Substitutions in a minibinder against a GvpL/GvpF family gas vesicle protein

The target is a GvpL/GvpF family gas vesicle protein from Streptomyces.

Target sequence: MTVYVYAITGAGHPCRLDGLSGVGADPSGVRTVTADALRAVVSDVREEPRPKRRDLTAHQEVQDRLMADGTALPLRFGYTAPDDDAVRAVLEDRGQEYLAILERLDGSAEFHLRVAQAERRPA

Starting binder sequence: QKLNPYKRVQTFTILGWTAILTRISAFSIEDDLNPYYTDSSGNRQPIDKIFKSSDELISFVEEKLKEELAKDPNLKEMHFLIRWDLRAQ

This is the structural model for those sequences.
């Protein structure tokens, strides 16, 4: 079994995860792993998921739920760890970095803006 | 024109140019989330503000587009990474 990680939140995030199946061919639901002031939102998976439509949708649904309820650091598809202790170790090792990022994201959003010369039609 | 910071994707016009605003919804450790714009030489210039309104954002982008067009009349596009204060909405 491998642990698939969707996002990182502060320990105060409500993390309402009921009804979410999670990624994987035999999805096991979505749960949390806590270390100090941080929480990782995770699922147990049999193997590392490939970026297929079903699993990409499940990944996004978990993140959308979390971001609707509070500040969350959404991770790109595909982050895994061997077990919960490995997840806790990362949260402990990088804890101040994740807390700083969560504080930066709190109450704001980031955007890409592309501005391009308008297309002209040939005569 | 009123931009909505809760939409994932929006298209609008600035000085006759097409603008596409896309909310960033996924993070990697390697991503640089510090705001910037690309100048006419392709270099990233920092943005030291968080935008509080649609008008503020549009005015800033218009200003930078005018500035960079003056430096390079052949400019075809510009890229921005911006931060928008949702509490001010």
């Amino acid at each position: 079994m491998t642990v698939y990680v969707y996002a990182i939140t502060g320990a105060g995030h409500p993390c309402r995860l009921d009804g979410l199946s999670g990624v994987g061919a035999d999805p096991s639901g979505v749960r949390t792993v806590t270390a100090d002031a941080l929480r990782a939102v995770v699922s147990d998976v049999r193997e590392e998921p490939r970026p297929k439509r079903r699993d990409l949708t499940a990944h996004q649904e978990v993140q959308d739920r979390l971001m609707a309820d509070g500040t969350a650091l959404p991770l790109r598809f595909g982050y895994t760890a061997p077990d919960d202790d490995a997840v806790r170790a990362v949260l402990e090792d990088r804890g101040q970095e994740y807390l700083a990022i969560l504080e930066r994201l709190d109450g704001s959003a980031e955007f890409h803006l592309r501005v391009a010369q308008a297309e002209r039609r040939p005569a | 024109q009123k931009l909505n910071p809760y939409k994932r994707v929006q298209t609008f016009t600035i000085l006759g140019w097409t603008a596409i605003l896309t909310r960033i919804s996924a993070f990697s450790i390697e991503d640089d989330l510090n705001p910037y714009y690309t100048d006419s030489s392709g270099n990233r210039q920092p943005i030291d503000k968080i935008f509080k309104s649609s008008d503020e954002l549009i005015s800033f982008v218009e200003e930078k587009l005018k500035e960079e067009l003056a430096k390079d009349p052949n400019l075809k596009e510009m890229h921005f990474l911006i931060r928008w204060d949702l509490r001010a909405q």

All structures and outcomes here are computed predictions, and none has been confirmed by experiment.

Round 1. What happens when the starting binder, the first baseline, receives Phe12 to Met, Asp31 to Ser and Met78 to Phe? Strand residue Phe12 rests on target Leu113, loop residue Asp31 forms a salt bridge with target Arg76, and strand residue Met78 pairs its backbone with target Val115.

Result: Predicted binding is essentially unchanged, and the baseline stays. Met12 loses steady contact and Ser31 only grazes target Arg76, while Phe78 keeps the backbone bond. The lost packing and salt bridge appear dispensable.

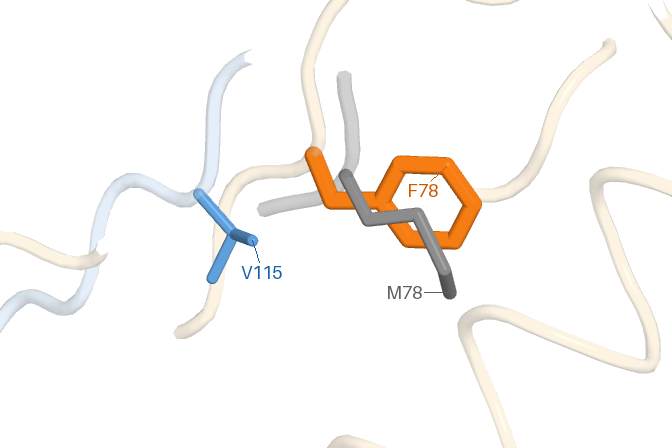
Met78 to Phe beside target Val115, with the old side chain gray, the new one orange and the target's residues blue. These views use one predicted model apiece and draw its polar contacts as dashes; only those that persist from model to model count as bonds in the text.

Round 2. How does the binder respond to the loop substitutions Ile24 to Leu, Ser25 to Ala and Arg87 to Ile? Ile24 lies along target Glu110, Phe111 and His112, Ser25 brushes target Pro74, and Arg87 contacts target Gly107 and forms a salt bridge with target Asp106.

Result: The set is predicted to be neutral and is not kept. Leu24 leaves target His112 and Ile87 leaves target Asp106, but Ala25 settles against target Leu75. Gains and losses may cancel.

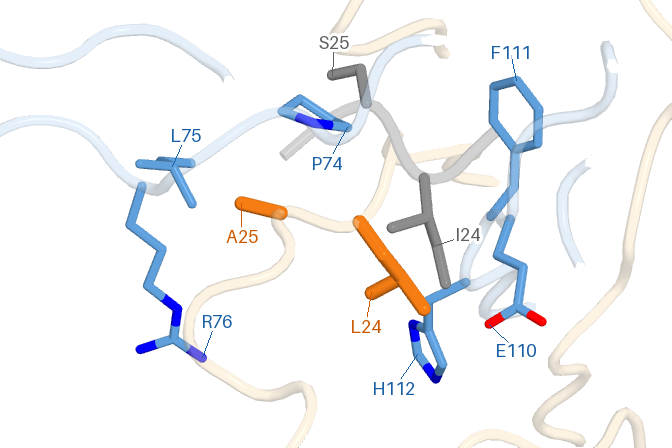
Ile24 to Leu and Ser25 to Ala, with target Pro74 through Arg76 and Glu110 through His112.

Round 3. What follows from Leu21 to Phe and Phe80 to Glu, both in binder strands? Leu21 sits against target Phe111 and Leu113, and Phe80 against target Leu113 and Val115.

Result: Predicted affinity decreases sharply, and the baseline stays. The variant cannot be placed reliably on the target, so its contacts are unknown. Burying a carboxylate among hydrophobic side chains is probably costly, though crowding by the larger Phe21 could also contribute.

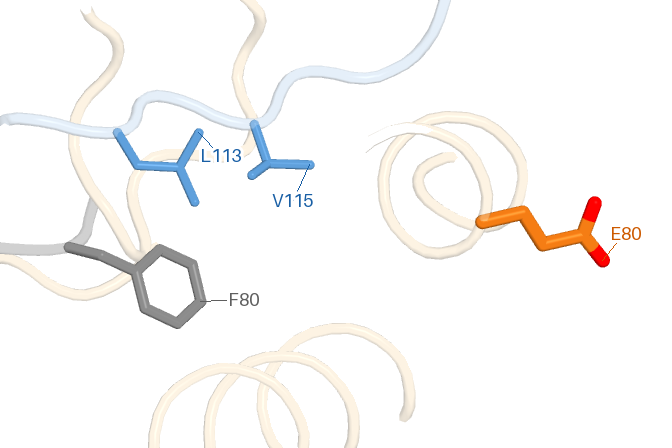
Phe80 to Glu near target Leu113 and Val115, with the variant laid onto the earlier design's pose.

Round 4. What is the effect of Ala26 to Tyr in a binder loop, with Ile82 to Gln in a strand? Ala26 lightly touches target Pro74 and Arg76, while Ile82 meets target Phe111 through both packing and a backbone hydrogen bond.

Result: Predicted affinity holds about level, so neither substitution is kept. Tyr26 gains a backbone bond to target Pro74, and Gln82 keeps its backbone bond but loses its packing. The loop's gain may offset the strand's loss.

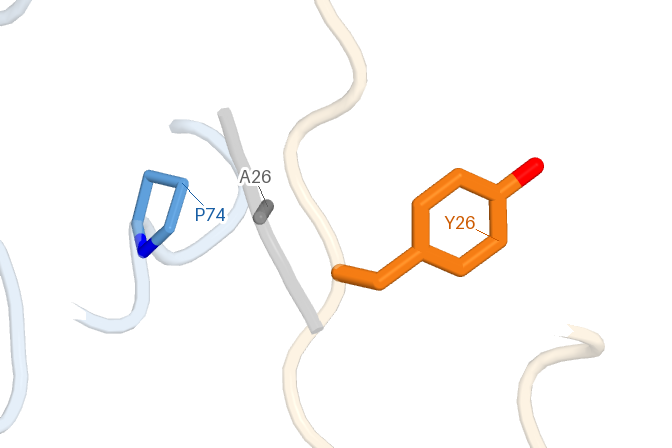
Ala26 to Tyr beside target Pro74, with the old binder laid onto the new pose.

Round 5. How does the binder fare with Ile29 to Glu, His79 to Asn and Leu81 to Tyr? Loop residue Ile29 skims target Arg94 and Tyr98. In the strand, His79 leans on target Arg114, and Leu81 makes faint contact with target Glu110 through His112.

Result: Predicted binding is about unchanged, and the baseline stays. Glu29 forms a salt bridge with target Arg94 but also approaches target Glu97, whose like charge may cancel the benefit. Asn79 hydrogen-bonds to target His112 and Tyr81 packs against it, without a net gain.

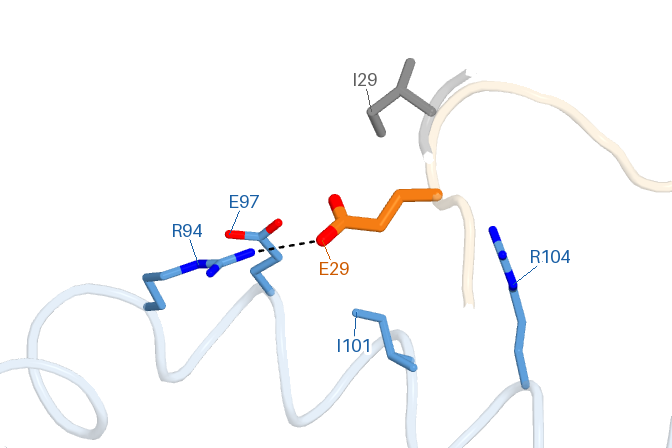
Ile29 to Glu among target Arg94, Glu97, Ile101 and Arg104, with the old binder laid onto the new pose.

Round 6. What do Lys7 to Met in a binder loop and Tyr36 to Ser in a strand do? Lys7 just reaches target Phe111, and Tyr36 just reaches target His112.

Result: The pair is predicted to be neutral and is dropped. Met7 remains marginal and Ser36 has no lasting contact, suggesting that both positions are peripheral.

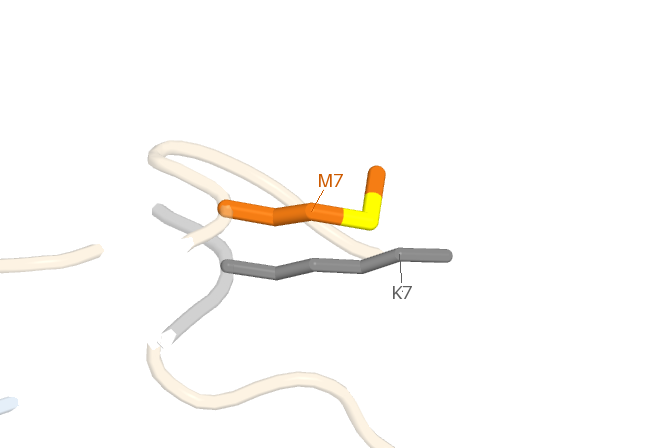
Lys7 to Met, with no target residue close enough to be drawn.

Round 7. What comes of Lys7 to Ile, Trp17 to Met and Phe80 to Met in the binder? Lys7 grazes target Phe111, strand residue Trp17 covers target Val115 through Gln117, and Phe80 rests on target Leu113 and Val115.

Result: Predicted affinity hardly moves, and the baseline stays. Ile7 remains at the margin, Met17 covers the same stretch, and Met80 keeps target Leu113 while losing Val115. Taken with round 3, this suggests that position 80 needs hydrophobic character more than a ring.

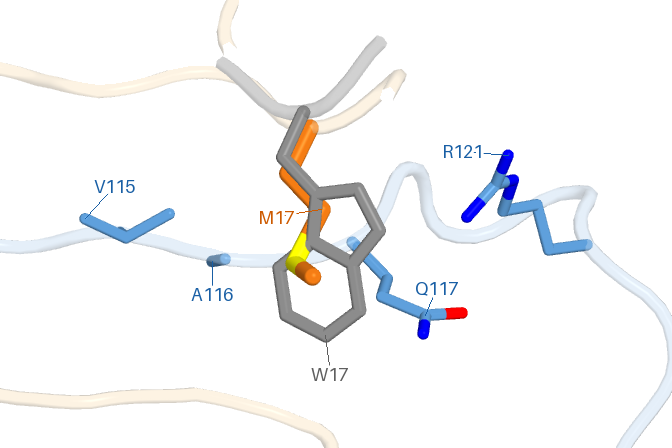
Trp17 to Met with target Val115, Ala116, Gln117 and Arg121, the old binder laid onto the new pose.

Round 8. What happens with Leu33 to His in a binder loop and Leu81 to Phe in a strand? Leu33 brushes target Arg104 and Glu110, and Leu81 brushes target Glu110 through His112.

Result: Predicted binding is improved, and this variant becomes the baseline. His33 lies against target Ile101 and hydrogen-bonds to target Glu110, while Phe81 rests on target His112. Elsewhere, binder Arg23 gains a salt bridge with target Asp64, and binder Arg8 reaches target Gln60. A polar partner for the glutamate and a ring against the histidine may both help, but their effects cannot be separated.

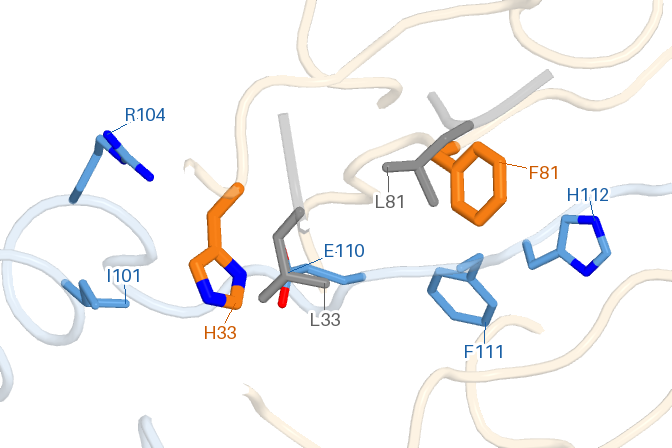
Leu33 to His and Leu81 to Phe, with target Ile101, Arg104 and Glu110 through His112.

Round 9. How do Trp17 to Thr, Arg23 to Met and Ile50 to Glu affect the binder? Trp17 covers target Val115 through Gln117. Strand residue Arg23 pairs with target Asp64 and lies against target Met67 and Phe111, and loop residue Ile50 skims target Ser108.

Result: The variant is a poorer predicted binder and is set aside. Thr17 hydrogen-bonds to target Gln117 and Glu50 to target Ser108, while Met23 retains only target Phe111. The new bonds apparently do not repay the lost packing and salt bridge.

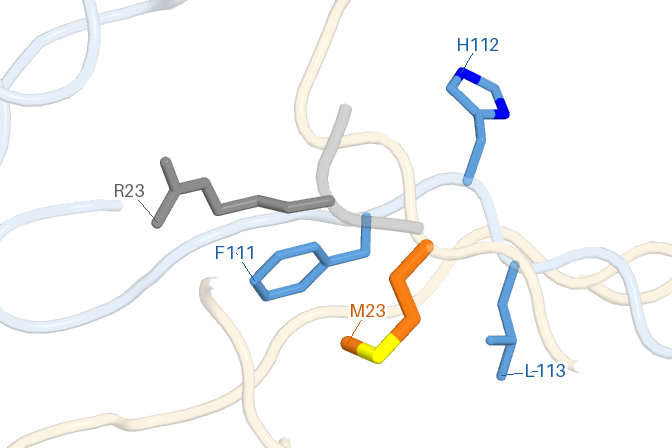
Arg23 to Met near target Phe111, His112 and Leu113, with the old binder laid onto the new pose.

Round 10. What is the effect of the binder substitutions Leu21 to Ile, Leu86 to Ala and Arg87 to Asn? Leu21 contacts target Phe111 and Leu113. In the C-terminal loop, Leu86 rests on target Ala109, and Arg87 holds target Asp106 by a salt bridge and a hydrogen bond.

Result: Predicted binding is greatly reduced, and the baseline stays. Ile21 keeps the same partners, but Ala86 retains only its backbone bond to target Gly107, and Asn87 lets go of target Asp106. A loosened tail is a plausible cause, although round 2 suggests that losing Arg87 is not sufficient.

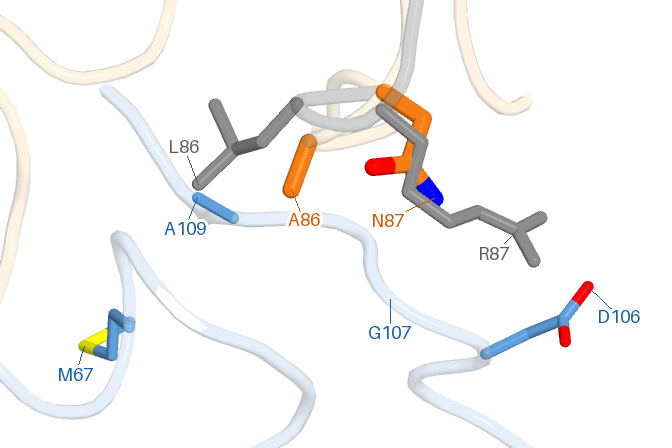
Leu86 to Ala and Arg87 to Asn, with target Met67, Asp106, Gly107 and Ala109.

Round 11. What follows when the binder takes His33 to Leu, Phe81 to Tyr and Ile82 to Leu? His33 hydrogen-bonds to target Glu110 and touches target Ile101, Phe81 lies on target His112, and Ile82 lies on target Phe111.

Result: Predicted affinity decreases, so the baseline is retained. Leu33 keeps only target Ile101, Tyr81 trades target His112 for a hydrogen bond to target Glu110, and Leu82 shifts its packing to target Leu113. Binder Arg23 also loses its salt bridge. Undoing contacts gained in round 8 likely contributes.

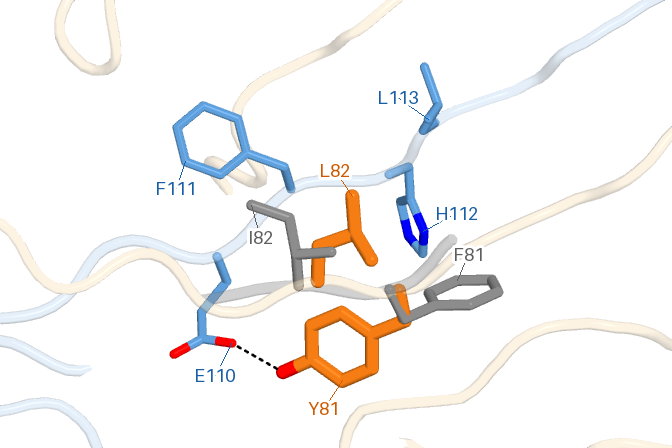
Ile82 to Leu and Phe81 to Tyr, along target Glu110 through Leu113.

Round 12. How does the binder respond to Ile29 to Met and Leu86 to Val, both in loops? Ile29 now sits against target Arg94, Glu97 and Tyr98, and Leu86 against target Ala109.

Result: The pair is predicted to be deleterious and is not kept. Met29 has the same partners, whereas Val86 no longer reaches target Ala109. As in round 10, a shorter side chain at position 86 may be responsible, though it is never tested alone.

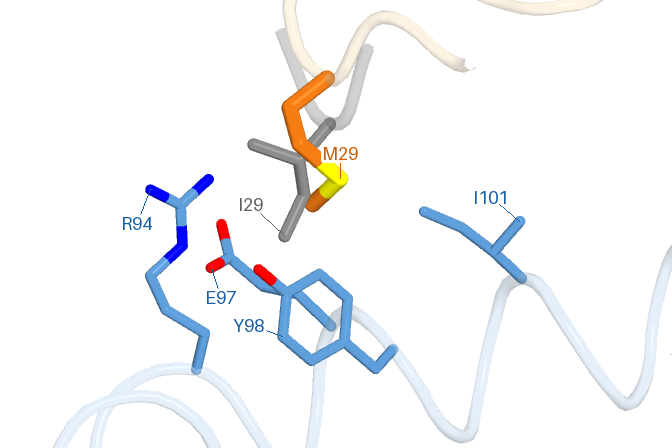
Ile29 to Met beside target Arg94, Glu97, Tyr98 and Ile101.

Round 13. What do the binder loop substitutions Tyr6 to Arg, Ile24 to His and Asp31 to Gln do? In this baseline, Tyr6 and Asp31 have no consistent contact, while Ile24 touches target Glu110 and Phe111.

Result: The variant is a better predicted binder and becomes the baseline. His24 stays on target Glu110 and exchanges target Phe111 for His112. Arg6 only grazes target Met67 and Ala68, and Gln31 only grazes target Glu110. Histidine may suit its polar neighbors, and removing an acid near the target's glutamate may also help.

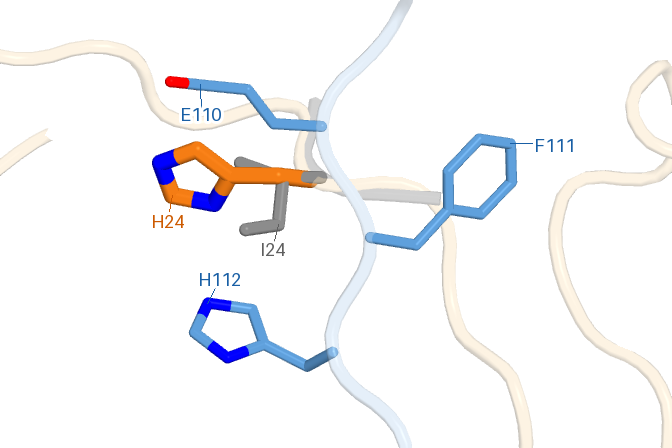
Ile24 to His with target Glu110, Phe111 and His112.

Round 14. What comes of Ile29 to Tyr, Thr38 to Ile and Phe81 to Leu in the binder? Ile29 contacts target Arg94, Glu97 and Tyr98, strand residue Thr38 has no stable contact, and Phe81 spans target Glu110 and His112.

Result: The set is predicted to be strongly deleterious, and the baseline stays. Tyr29 loses target Glu97, Leu81 loses target His112, and Ile38 remains off the interface. Binder Phe27 also slips from target Leu75 and Tyr98. Loss of the ring at position 81 is a reasonable suspect, in line with round 8.

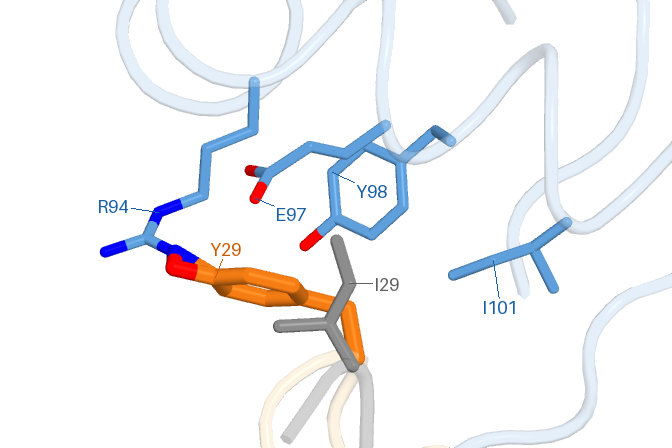
Ile29 to Tyr beside target Arg94, Glu97, Tyr98 and Ile101.

Round 15. How does the binder fare with the loop substitutions Ala26 to Phe, Ile29 to Tyr and Ile50 to Leu? Ala26 rests on target Arg76, Ile29 contacts target Arg94, Glu97 and Tyr98, and Ile50 skims target Ser108.

Result: Predicted affinity increases, giving a new baseline. Phe26 takes over target Leu73 and Pro74 from binder Phe27, reaches target Ile101, and forms backbone bonds with target Pro74 and Arg76. Tyr29 bonds through its backbone to target Arg94, and Leu50 stays marginal. The rearranged loop probably fits this hydrophobic patch better. Context seems to matter, since Tyr26 belongs to a neutral variant in round 4 and Tyr29 to a much poorer one in round 14.

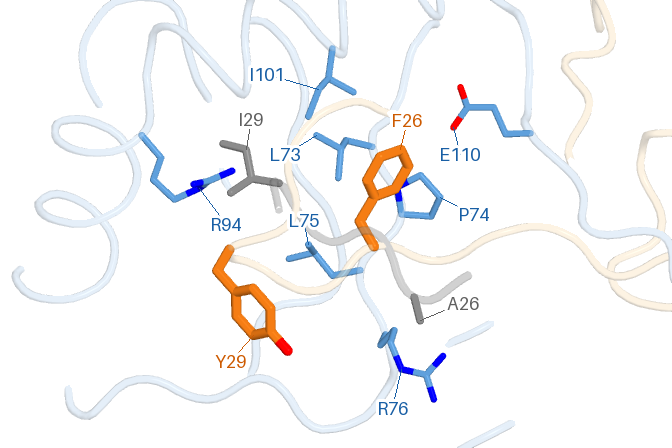
Ala26 to Phe and Ile29 to Tyr, with target Leu73 through Arg76, Arg94 and Ile101.

Round 16. What happens with Arg8 to Lys in a binder loop and Arg83 to Met in a strand? Arg8 hydrogen-bonds to target Gln60. Arg83 forms a salt bridge with target Glu110 and touches target Ser108 and the like-charged Arg104.

Result: Predicted binding is markedly reduced, and the baseline stays. Lys8 pairs with target Asp64, which binder Arg23 releases. Met83 packs against target Arg104, Leu105 and Glu110 but cannot form a salt bridge. The disrupted polar contacts seem to outweigh any relief from charge repulsion, and either substitution could be responsible.

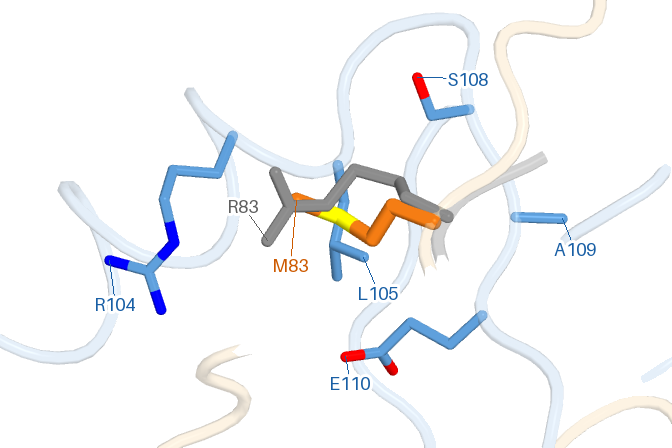
Arg83 to Met among target Arg104, Leu105, Ser108, Ala109 and Glu110.

The best design overall comes from round 15 and is a far better predicted binder than the start, with a confidently modelled interface. It carries Tyr6 to Arg, Ile24 to His, Ala26 to Phe, Ile29 to Tyr, Asp31 to Gln, Leu33 to His, Ile50 to Leu and Leu81 to Phe.

Final binder sequence: QKLNPRKRVQTFTILGWTAILTRHSFFSYEQDHNPYYTDSSGNRQPIDKLFKSSDELISFVEEKLKEELAKDPNLKEMHFFIRWDLRAQ

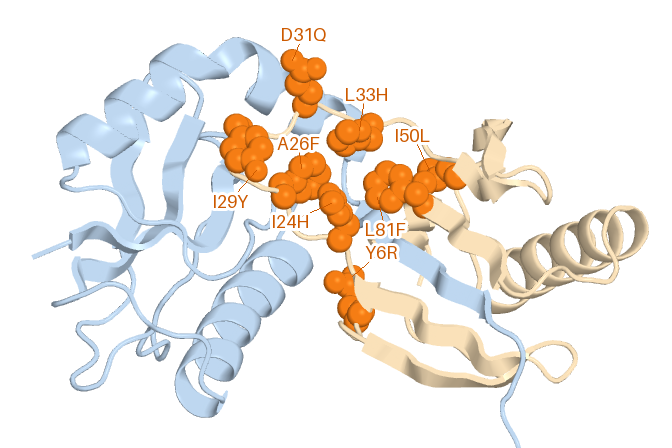
The whole final complex, with the target pale blue, the binder pale orange and the side chains that differ from the start as orange spheres.

The predictions favor a binder whose residues 18 to 24 and 76 to 86 pair, backbone to backbone, with the target segment from Gly107 to Gln117. Hydrophobic side chains at binder positions 17, 21 and 80 cover target Phe111, Leu113 and Val115. Around this core they favor Phe81 and His24 against target His112, Phe26 on target Leu73, Pro74 and Ile101, and a side chain with leucine's reach at position 86. They also favor arginines at binder positions 8, 23 and 83, facing target Gln60, Asp64 and Glu110 respectively. Binder His33 accompanies a gain, although its contacts do not persist in the final model.

Because the substitutions come in groups, each preference is an inference. The predictions argue against placing a charge at binder position 80, shrinking position 17 or 86, replacing Phe81, or exchanging Arg23 or Arg83 for an uncharged side chain.